# Antibody Fv design against HypA

HypA from Enterobacteriaceae is a maturation factor that helps deliver nickel to hydrogenases. The site combined a helical face with a neighbouring strand that offered exposed backbone and alternating charged and hydrophobic side chains.

Target sequence: MHELSLAFSVVELLEEQSKSQTFKRVTDVWIDIGALACIEPQALESGLRSASQGTLAQGARFHLRTQPASAWCFECQQPFSTPHHRGDCPRCGSHQIQVAKGDEMRLKEIAVE

Starting Fv: VH: QVQLVQSGAEVKKPGSSVKVSCKASGGKIRGQILSWVRQAPGQGLEWMGWILPVTGEMNYAQKFQGRVIITADESSNTAYMELNSLKSEDTAVYYCAKDENGRVGGRISIPLFVIDIWGQGTMVTVSS VL: DIVLTQTPLSLPVSLGDQASISCRSSQSVVDSYGGSSLHWYLQKPGQSPKLLIYKVSNRYSGVPDRFSGSGSGTDFTLKISRVEAEDLGVYFCSQGSSDDPGTFGAGTKLELK

Computed backbone of the complex, before any changes:
């Protein structure tokens, strides 16, 4: 499942952070979910609880927040808001665009002990 | 401790592309924010972009949108930066760098662009 | 992008002097959690930059206590209480948040009179 695979990736990142930082337990995790990321928040939260069992993140509070999406137009050299991974720049009609933000999940901050 | 070793210097013609490698040792890149920063001769530092291999998350500075491609290969423990459509003003030393934790007390922010380990740099010269 | 303006661009000193370098940002560098993402590096000729101070005032491991950082909002200062020969070089401030790639100031060259 997509959300469960992402959840395991988050726990793996937390474990990597614990190796480089002196902490033993994660109490809170803040995650931004891009509006275009195609991630169901409830499924991700369930996956995170499942993936964190028996780990340093067991029992952690997961704080999920949706973030707006934007794309970059290479012709205009400016960002614009977008509901889609693809489409035309609303300013100039160009197909030469790239989603810049809001198409991914991002771990933002953690609280540790 | 992670160490970063970059590929050797390159001389390129305008309009061509360059791909710089950055091999890590002493640790895996999977859980690390890897950044690319350049410095033109006698000038300051420019942040180009970063990648977090474990999630696939990446971001590019606006100046380099459409010309830069940053990738990572976890099996070889190596990151890459490719810069296309080279111009003479792209002549610079290119650094790969490991973003460190941004820990303050019991809080850790990811990423914070707090670079603690730098590669040795790769000189790329773009001339006719 | 957030512009970081360093002053002075060149700072001639005698060994043993106190030195002070300013970094001013065009916008607040306060992250989502109230911290300021403002950092300081030293680059000696022919070398890669080295981290000195992170998040305004936190000395990185191995950095002597003669280095201190302070500031808030948009105005930040690096101080060296007693300049030693190994402190000569170019000092950069930098900023970054998890939302955008970081930026660097233009640098301040600390050099002998």
């Amino acid at each position: 499942m997509h959300e469960l695979s992402l959840a395991f990736s988050v726990v793996e990142l937390l474990e990597e952070q614990s190796k480089s930082q002196t902490f033993k337990r994660v109490t809170d995790v803040w995650i931004d979910i891009g509006a275009l990321a195609c991630i169901e928040p409830q499924a991700l939260e369930s996956g995170l609880r499942s993936a964190s069992q028996g780990t340093l993140a067991q029992g952690a509070r997961f704080h999920l927040r949706t973030q707006p999406a934007s794309a970059w137009c290479f012709e205009c050299q400016q960002p614009f808001s977008t509901p889609h991974h693809r489409g035309d720049c609303p300013r100039c009609g160009s197909h030469q665009i790239q989603v810049a933000k809001g198409d991914e999940m991002r771990l933002k901050e953690i609280a540790v002990e | 401790q992670v160490q970063l070793v970059q590929s050797g210097a390159e001389v390129k013609k305008p309009g061509s592309s360059v791909k710089v490698s950055c091999k890590a040792s002493g640790g895996k890149i999977r859980g690390q924010i890897l950044s690319w920063v350049r410095q033109a001769p006698g000038q300051g530092l420019e942040w180009m972009g970063w990648i977090l291999p474990v999630t696939g998350e990446m971001n590019y500075a606006q100046k380099f949108q459409g010309r830069v491609i940053i990738t990572a290969d976890e099996s070889s423990n190596t990151a890459y930066m490719e810069l296309n459509s080279l111009k003479s003003e792209d002549t610079a030393v290119y650094y790969c760098a490991k973003d460190e934790n941004g820990r303050v007390g019991g809080r850790i922010s990811i990423p914070l662009f707090v670079i603690d380990i730098w590669g040795q740099g790769t000189m790329v010269t773009v001339s006719s | 992008d957030i512009v970081l303006t360093q002053t002075p661009l060149s700072l001639p000193v005698s060994l043993g002097d106190q030195a002070s370098i300013s970094c001013r940002s065009s916008q607040s560098v306060v992250d989502s959690y109230g911290g300021s993402s403002l950092h300081w590096y030293l680059q000696k000729p022919g070398q890669s930059p080295k981290l000195l101070i992170y998040k305004v005032s936190n000395r990185y491991s191995g950095v002597p206590d003669r280095f201190s950082g302070s500031g808030s909002g948009t105005d930040f200062t690096l101080k060296i209480s007693r300049v030693e020969a190994e402190d000569l070089g170019v000092y950069f401030c930098s900023q970054g948040s998890s939302d955008d790639p970081g930026t660097f100031g233009a640098g301040t060259k600390l050099e002998l009179k």

All structures and binding changes were computational predictions, and none was confirmed by measurement. Numbering is sequential along each chain, without an antibody numbering scheme.

Initially, CDR-H3 paired with the target's strand through backbone hydrogen bonds to Lys108, Ile110 and Val112, while CDR-H2 lay against the helix. Each trial edited the incumbent, the best design up to that point.

## 1. Light-chain Tyr33Lys

For light-chain Tyr33Lys, predicted binding to the target was lower, and the edit was dropped. In CDR-L1, tyrosine had rested against the target's Trp30 and Glu109. Lysine kept only the Glu109 contact, without forming a salt bridge, and light-chain Asp100 lost its salt bridge to the target's Lys101. The flexible, charged side chain apparently offered too little in exchange for the ring.

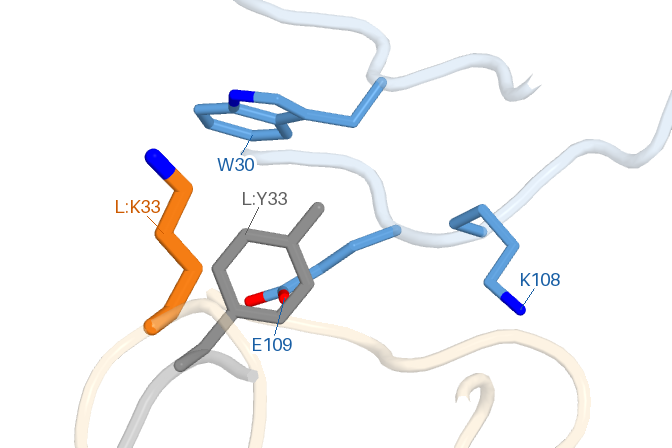
Light-chain Tyr33Lys near the target's Trp30, Lys108 and Glu109, with the old side chain gray, the new one orange and target residues blue. In every panel, a dashed line is a polar contact in that particular model; the discussion ignores those that don't recur across predictions.

## 2. Heavy-chain Val54Ile

The heavy-chain Val54Ile variant was predicted to bind more tightly than the incumbent and replaced it. Both side chains at this CDR-H2 position lay against the target's Glu12 and Leu13, so isoleucine's extra carbon may simply have filled the space better. Contacts also appeared elsewhere, including a hydrogen bond from heavy-chain Glu100 to the target's Gln21.

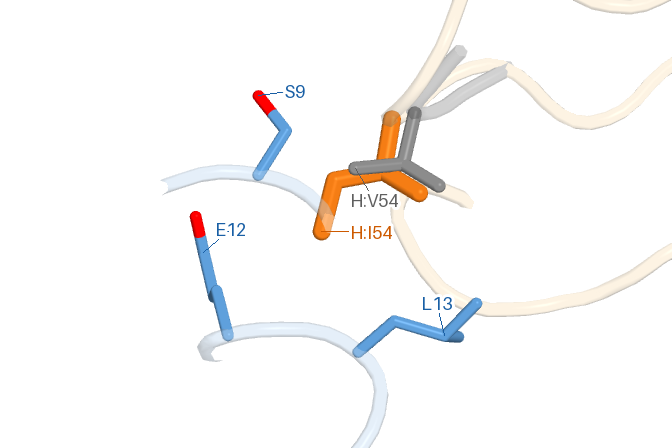
Heavy-chain Val54Ile beside the target's Ser9, Glu12 and Leu13.

## 3. Heavy-chain Gly106Phe + light-chain Ser98Arg

With heavy-chain Gly106Phe + light-chain Ser98Arg, the modelled hold on the target was far weaker, and neither edit was kept. Glycine in CDR-H3 had paired with the backbone of the target's Val112, and serine in CDR-L3 had hydrogen-bonded to its Arg106 and Lys108. The variant could not be placed reliably, leaving its contacts unknown. An arginine beside two positive target residues could have caused crowding and repulsion, but the edits were not separated.

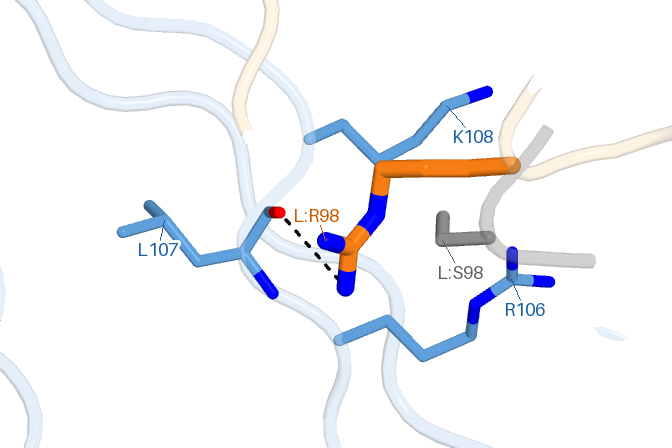
Light-chain Ser98Arg near the target's Arg106, Leu107 and Lys108.

## 4. Heavy-chain Ile110Phe + light-chain Tyr33His

Heavy-chain Ile110Phe + light-chain Tyr33His looked like an upgrade in the prediction, and the pair entered the incumbent. In CDR-H3, isoleucine had leaned on the target's Leu107. Phenylalanine also reached its Leu13, Gln17, Lys108 and Ile110, bridging helix and strand while preserving the backbone bond to Lys108.

Histidine gave up tyrosine's contacts with the target's Trp30 and Lys108 but hydrogen-bonded to Glu109, so touching Trp30 from here appeared dispensable. Broader hydrophobic packing and the new polar bond could each have helped, outweighing hydrogen bonds lost at the target's Gln21.

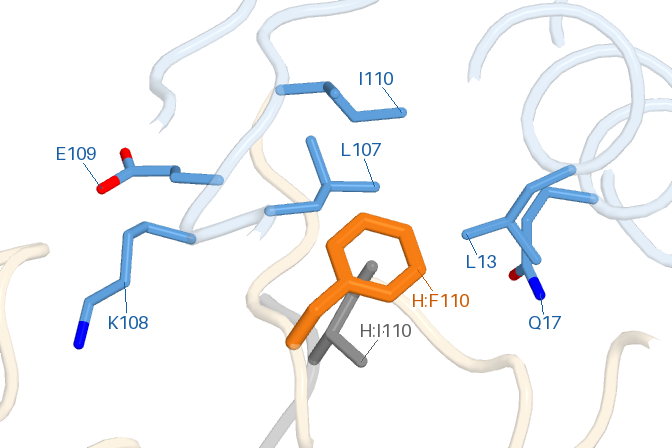
Heavy-chain Ile110Phe among the target's Leu13, Gln17, Leu107, Lys108 and Ile110.

## 5. Heavy-chain Ile54Ser

The predicted effect of heavy-chain Ile54Ser was a reduction in binding, so isoleucine stayed. In the incumbent it covered the target's Ser9, Glu12 and Leu13, whereas serine only grazed Leu13. Neighbouring heavy-chain Thr55 also lost contact with the target's Met105. Despite new hydrogen bonds elsewhere, the small polar side chain probably left too much of the helix uncovered.

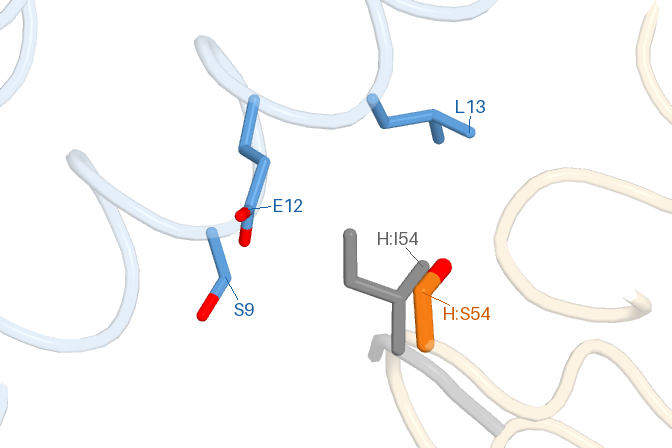
Heavy-chain Ile54Ser beside the target's Ser9, Glu12 and Leu13.

## 6. Heavy-chain Ile54Leu + Phe110His

For heavy-chain Ile54Leu + Phe110His, computed binding was much lower, and both edits were discarded. Leucine retained the target's Leu13 but missed Ser9 and Glu12, suggesting that branching mattered as well as size. Histidine stayed on the target's Leu107 and Lys108, backbone bond included, but lost Leu13, Gln17 and Ile110. Its smaller, more polar ring seemed ill suited to spanning that surface, although either edit could have driven the decline.

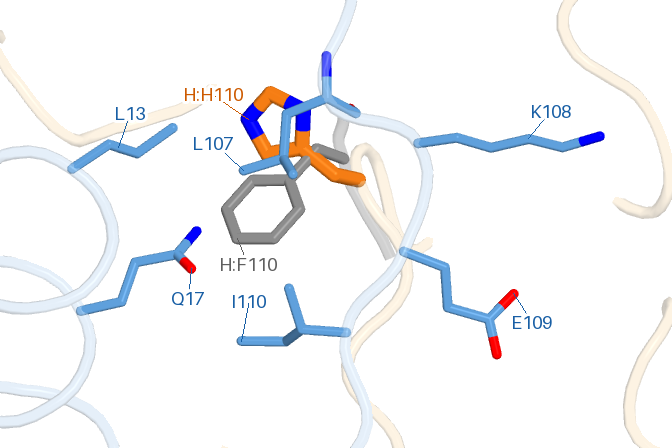
Heavy-chain Phe110His among the target's Leu13, Gln17, Leu107, Lys108 and Ile110.

## 7. Heavy-chain Asn101Leu

The heavy-chain Asn101Leu variant was expected to bind about as tightly as the incumbent, which stayed. Both residues at this CDR-H3 position bonded to the target's Gln21 through their backbone, which may explain the tolerance. Leucine added contact with the target's polar Gln17, to no evident benefit.

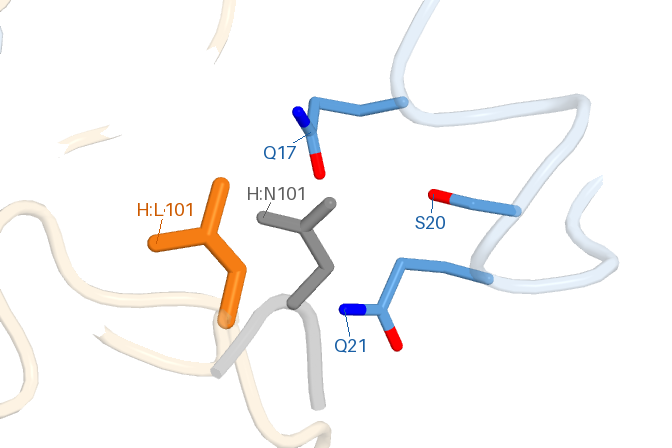
Heavy-chain Asn101Leu near the target's Gln17, Ser20 and Gln21.

## 8. Heavy-chain Gly31Tyr + Thr55Leu

With heavy-chain Gly31Tyr + Thr55Leu, the predicted hold on the target was stronger, and this variant became the incumbent. Glycine in CDR-H1 had scarcely reached the helix. Tyrosine lay across the target's Glu12, Leu13 and Glu16 and hydrogen-bonded to Glu12.

In CDR-H2, threonine had touched only the target's Met105, while leucine added Ser9, Val10, Leu13 and Leu107. Both edits plausibly filled unused space, with a hydroxyl-bearing ring at the acidic edge and an aliphatic side chain in the hydrophobic patch. Their separate contributions were unknown.

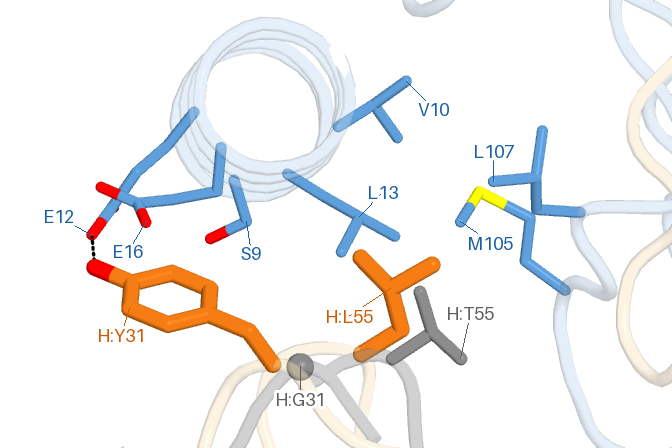
Heavy-chain Gly31Tyr + Thr55Leu against the target's Ser9, Val10, Glu12, Leu13, Glu16, Met105 and Leu107.

## 9. Light-chain Asp100Tyr

Light-chain Asp100Tyr looked like a wash computationally and was not adopted. In this background, neither residue at the CDR-L3 position made lasting contact with the target. Nearby, light-chain Ser98 lost its hydrogen bond to the target's Lys108, while light-chain Asp99 escaped an unfavorable approach to the target's Asp32. These shifts may have offset each other.

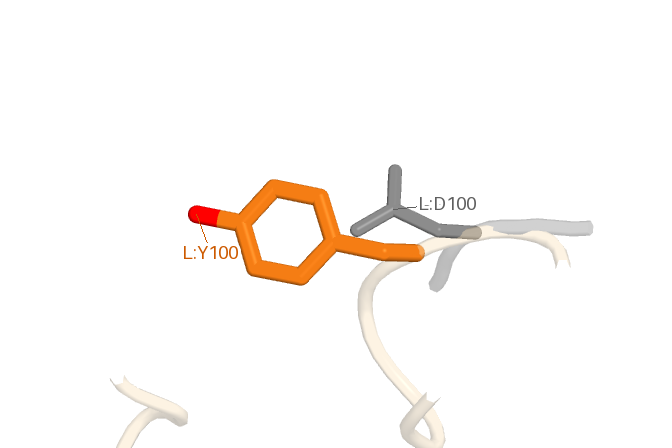
Light-chain Asp100Tyr, with no target residue close enough to be drawn.

## 10. Heavy-chain Asn101Pro + Gly106Asn

The computed effect of heavy-chain Asn101Pro + Gly106Asn on binding was roughly neutral, and the incumbent stood. Proline kept the backbone bond to the target's Gln21. The new asparagine kept glycine's backbone pairing with the target's Val112 and also rested against that residue. Both positions seemed to work mainly through their backbone.

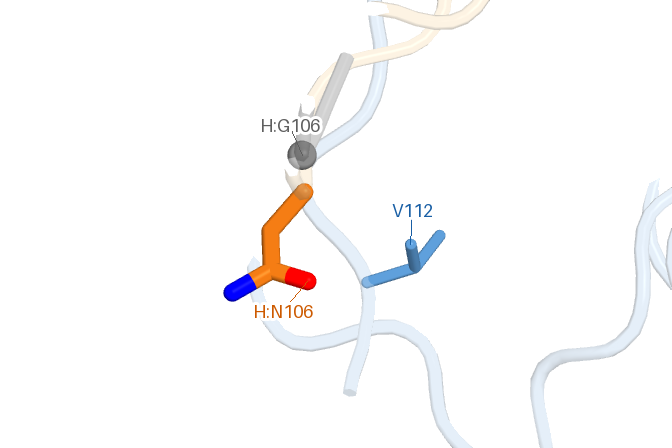
Heavy-chain Gly106Asn beside the target's Val112.

## 11. Heavy-chain Asn59Ile + Glu100Ala

For heavy-chain Asn59Ile + Glu100Ala, predicted binding was about steady, so neither edit was retained. Isoleucine in CDR-H2 settled against the target's Arg106, which asparagine had only brushed. Neither glutamate nor alanine in CDR-H3 engaged the target consistently. Extra packing on a flexible, charged side chain was perhaps worth little.

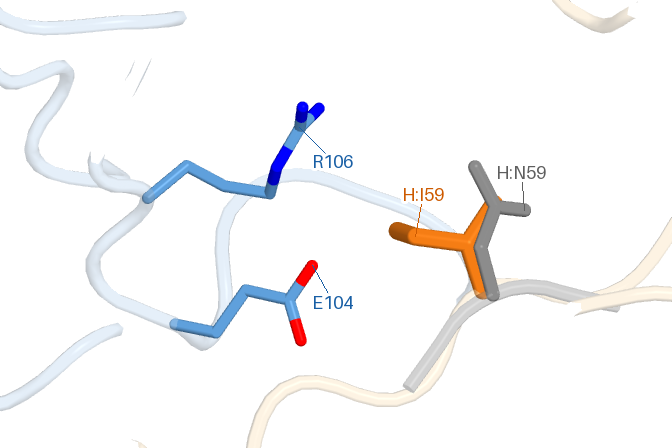
Heavy-chain Asn59Ile near the target's Glu104 and Arg106.

## 12. Heavy-chain Gly106Tyr + Ser109Asn

The heavy-chain Gly106Tyr + Ser109Asn variant was modelled as binding about as tightly as the incumbent and was set aside. Tyrosine preserved the backbone pairing with the target's Val112 and added side-chain contact. Asparagine hydrogen-bonded to the target's Glu109, which serine had hardly touched. These added contacts did not explain the flat result. The tolerance of a ring at heavy-chain position 106 did, however, make light-chain Ser98Arg the likelier problem in trial 3.

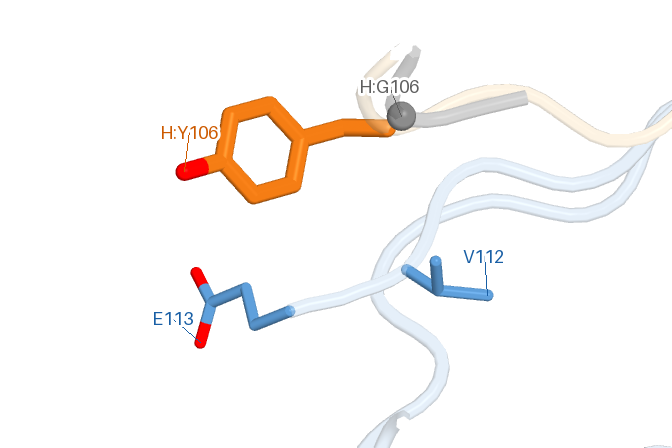
Heavy-chain Gly106Tyr near the target's Val112 and Glu113.

## 13. Heavy-chain Gly102Tyr

With heavy-chain Gly102Tyr, the predicted hold on the target was essentially unchanged, and glycine stayed. Both residues at this CDR-H3 position only skimmed the target's Gln21, so the ring apparently found no surface to cover.

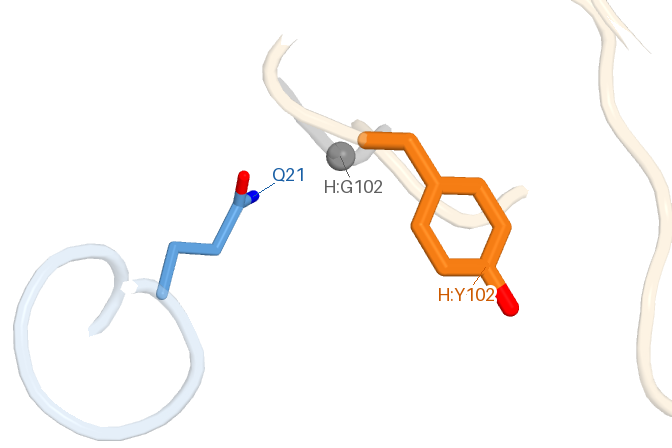
Heavy-chain Gly102Tyr near the target's Gln21.

## 14. Heavy-chain Gly102Leu + Arg103Asp

Heavy-chain Gly102Leu + Arg103Asp looked about even with the incumbent in the prediction and was not carried forward. Leucine, like glycine, made only glancing contact with the target's Gln21. Aspartate kept the backbone bond to Gln21 but lost arginine's hydrogen bond to the target's Thr22 and its packing on Val112. Those contacts may have been minor, or balanced by new ones such as heavy-chain Asn101 against the target's Gln17.

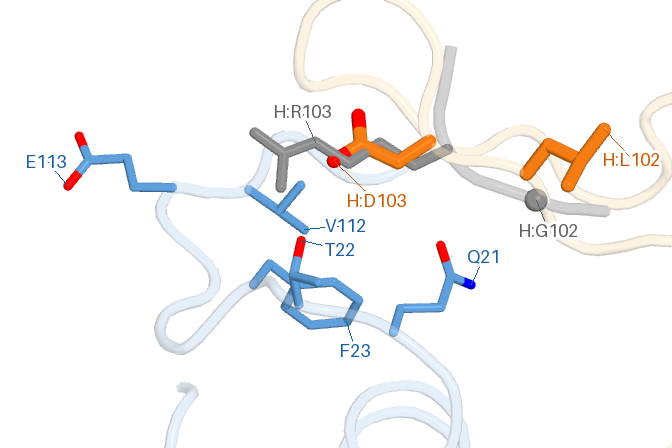
Heavy-chain Gly102Leu + Arg103Asp near the target's Gln21, Thr22, Phe23 and Val112.

## Best design and what HypA favors

The best design came from trial 8 and carried heavy-chain Gly31Tyr + Val54Ile + Thr55Leu + Ile110Phe with light-chain Tyr33His. It was predicted to bind far better than the starting Fv, with a confidently modelled interface.

Final Fv: VH: QVQLVQSGAEVKKPGSSVKVSCKASGGKIRYQILSWVRQAPGQGLEWMGWILPILGEMNYAQKFQGRVIITADESSNTAYMELNSLKSEDTAVYYCAKDENGRVGGRISFPLFVIDIWGQGTMVTVSS VL: DIVLTQTPLSLPVSLGDQASISCRSSQSVVDSHGGSSLHWYLQKPGQSPKLLIYKVSNRYSGVPDRFSGSGSGTDFTLKISRVEAEDLGVYFCSQGSSDDPGTFGAGTKLELK

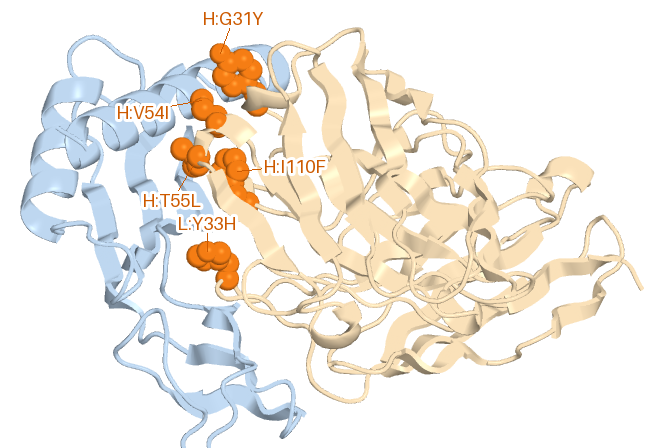
The whole final complex, with the target pale blue, the binder pale orange and side chains that differ from the start as orange spheres.

The predictions favored filling the hydrophobic surface around the target's Leu13 and Leu107. On the heavy chain, that meant a branched isoleucine at 54, an aliphatic leucine at 55 and a nonpolar ring at 110, with tyrosine at 31 reaching the target's Glu12. Only Val54Ile improved the prediction as a lone edit, so support for the others rested on pairs.

The favored design also kept backbone pairing from heavy-chain positions 106, 108 and 110 to the target's strand. Polar partners met the strand's charges: heavy-chain Arg107 and light-chain His33 at the target's Glu109, and light-chain Ser98 and Asp99 at its Lys108.

The predictions disfavored serine at heavy-chain 54, lysine at light-chain 33 and the heavy-chain Ile54Leu + Phe110His pair, and cast suspicion on arginine at light-chain 98. Edits at heavy-chain 59, 100 to 103 and 109, and at light-chain 100, brought no clear predicted gain, nor did larger side chains at heavy-chain 106.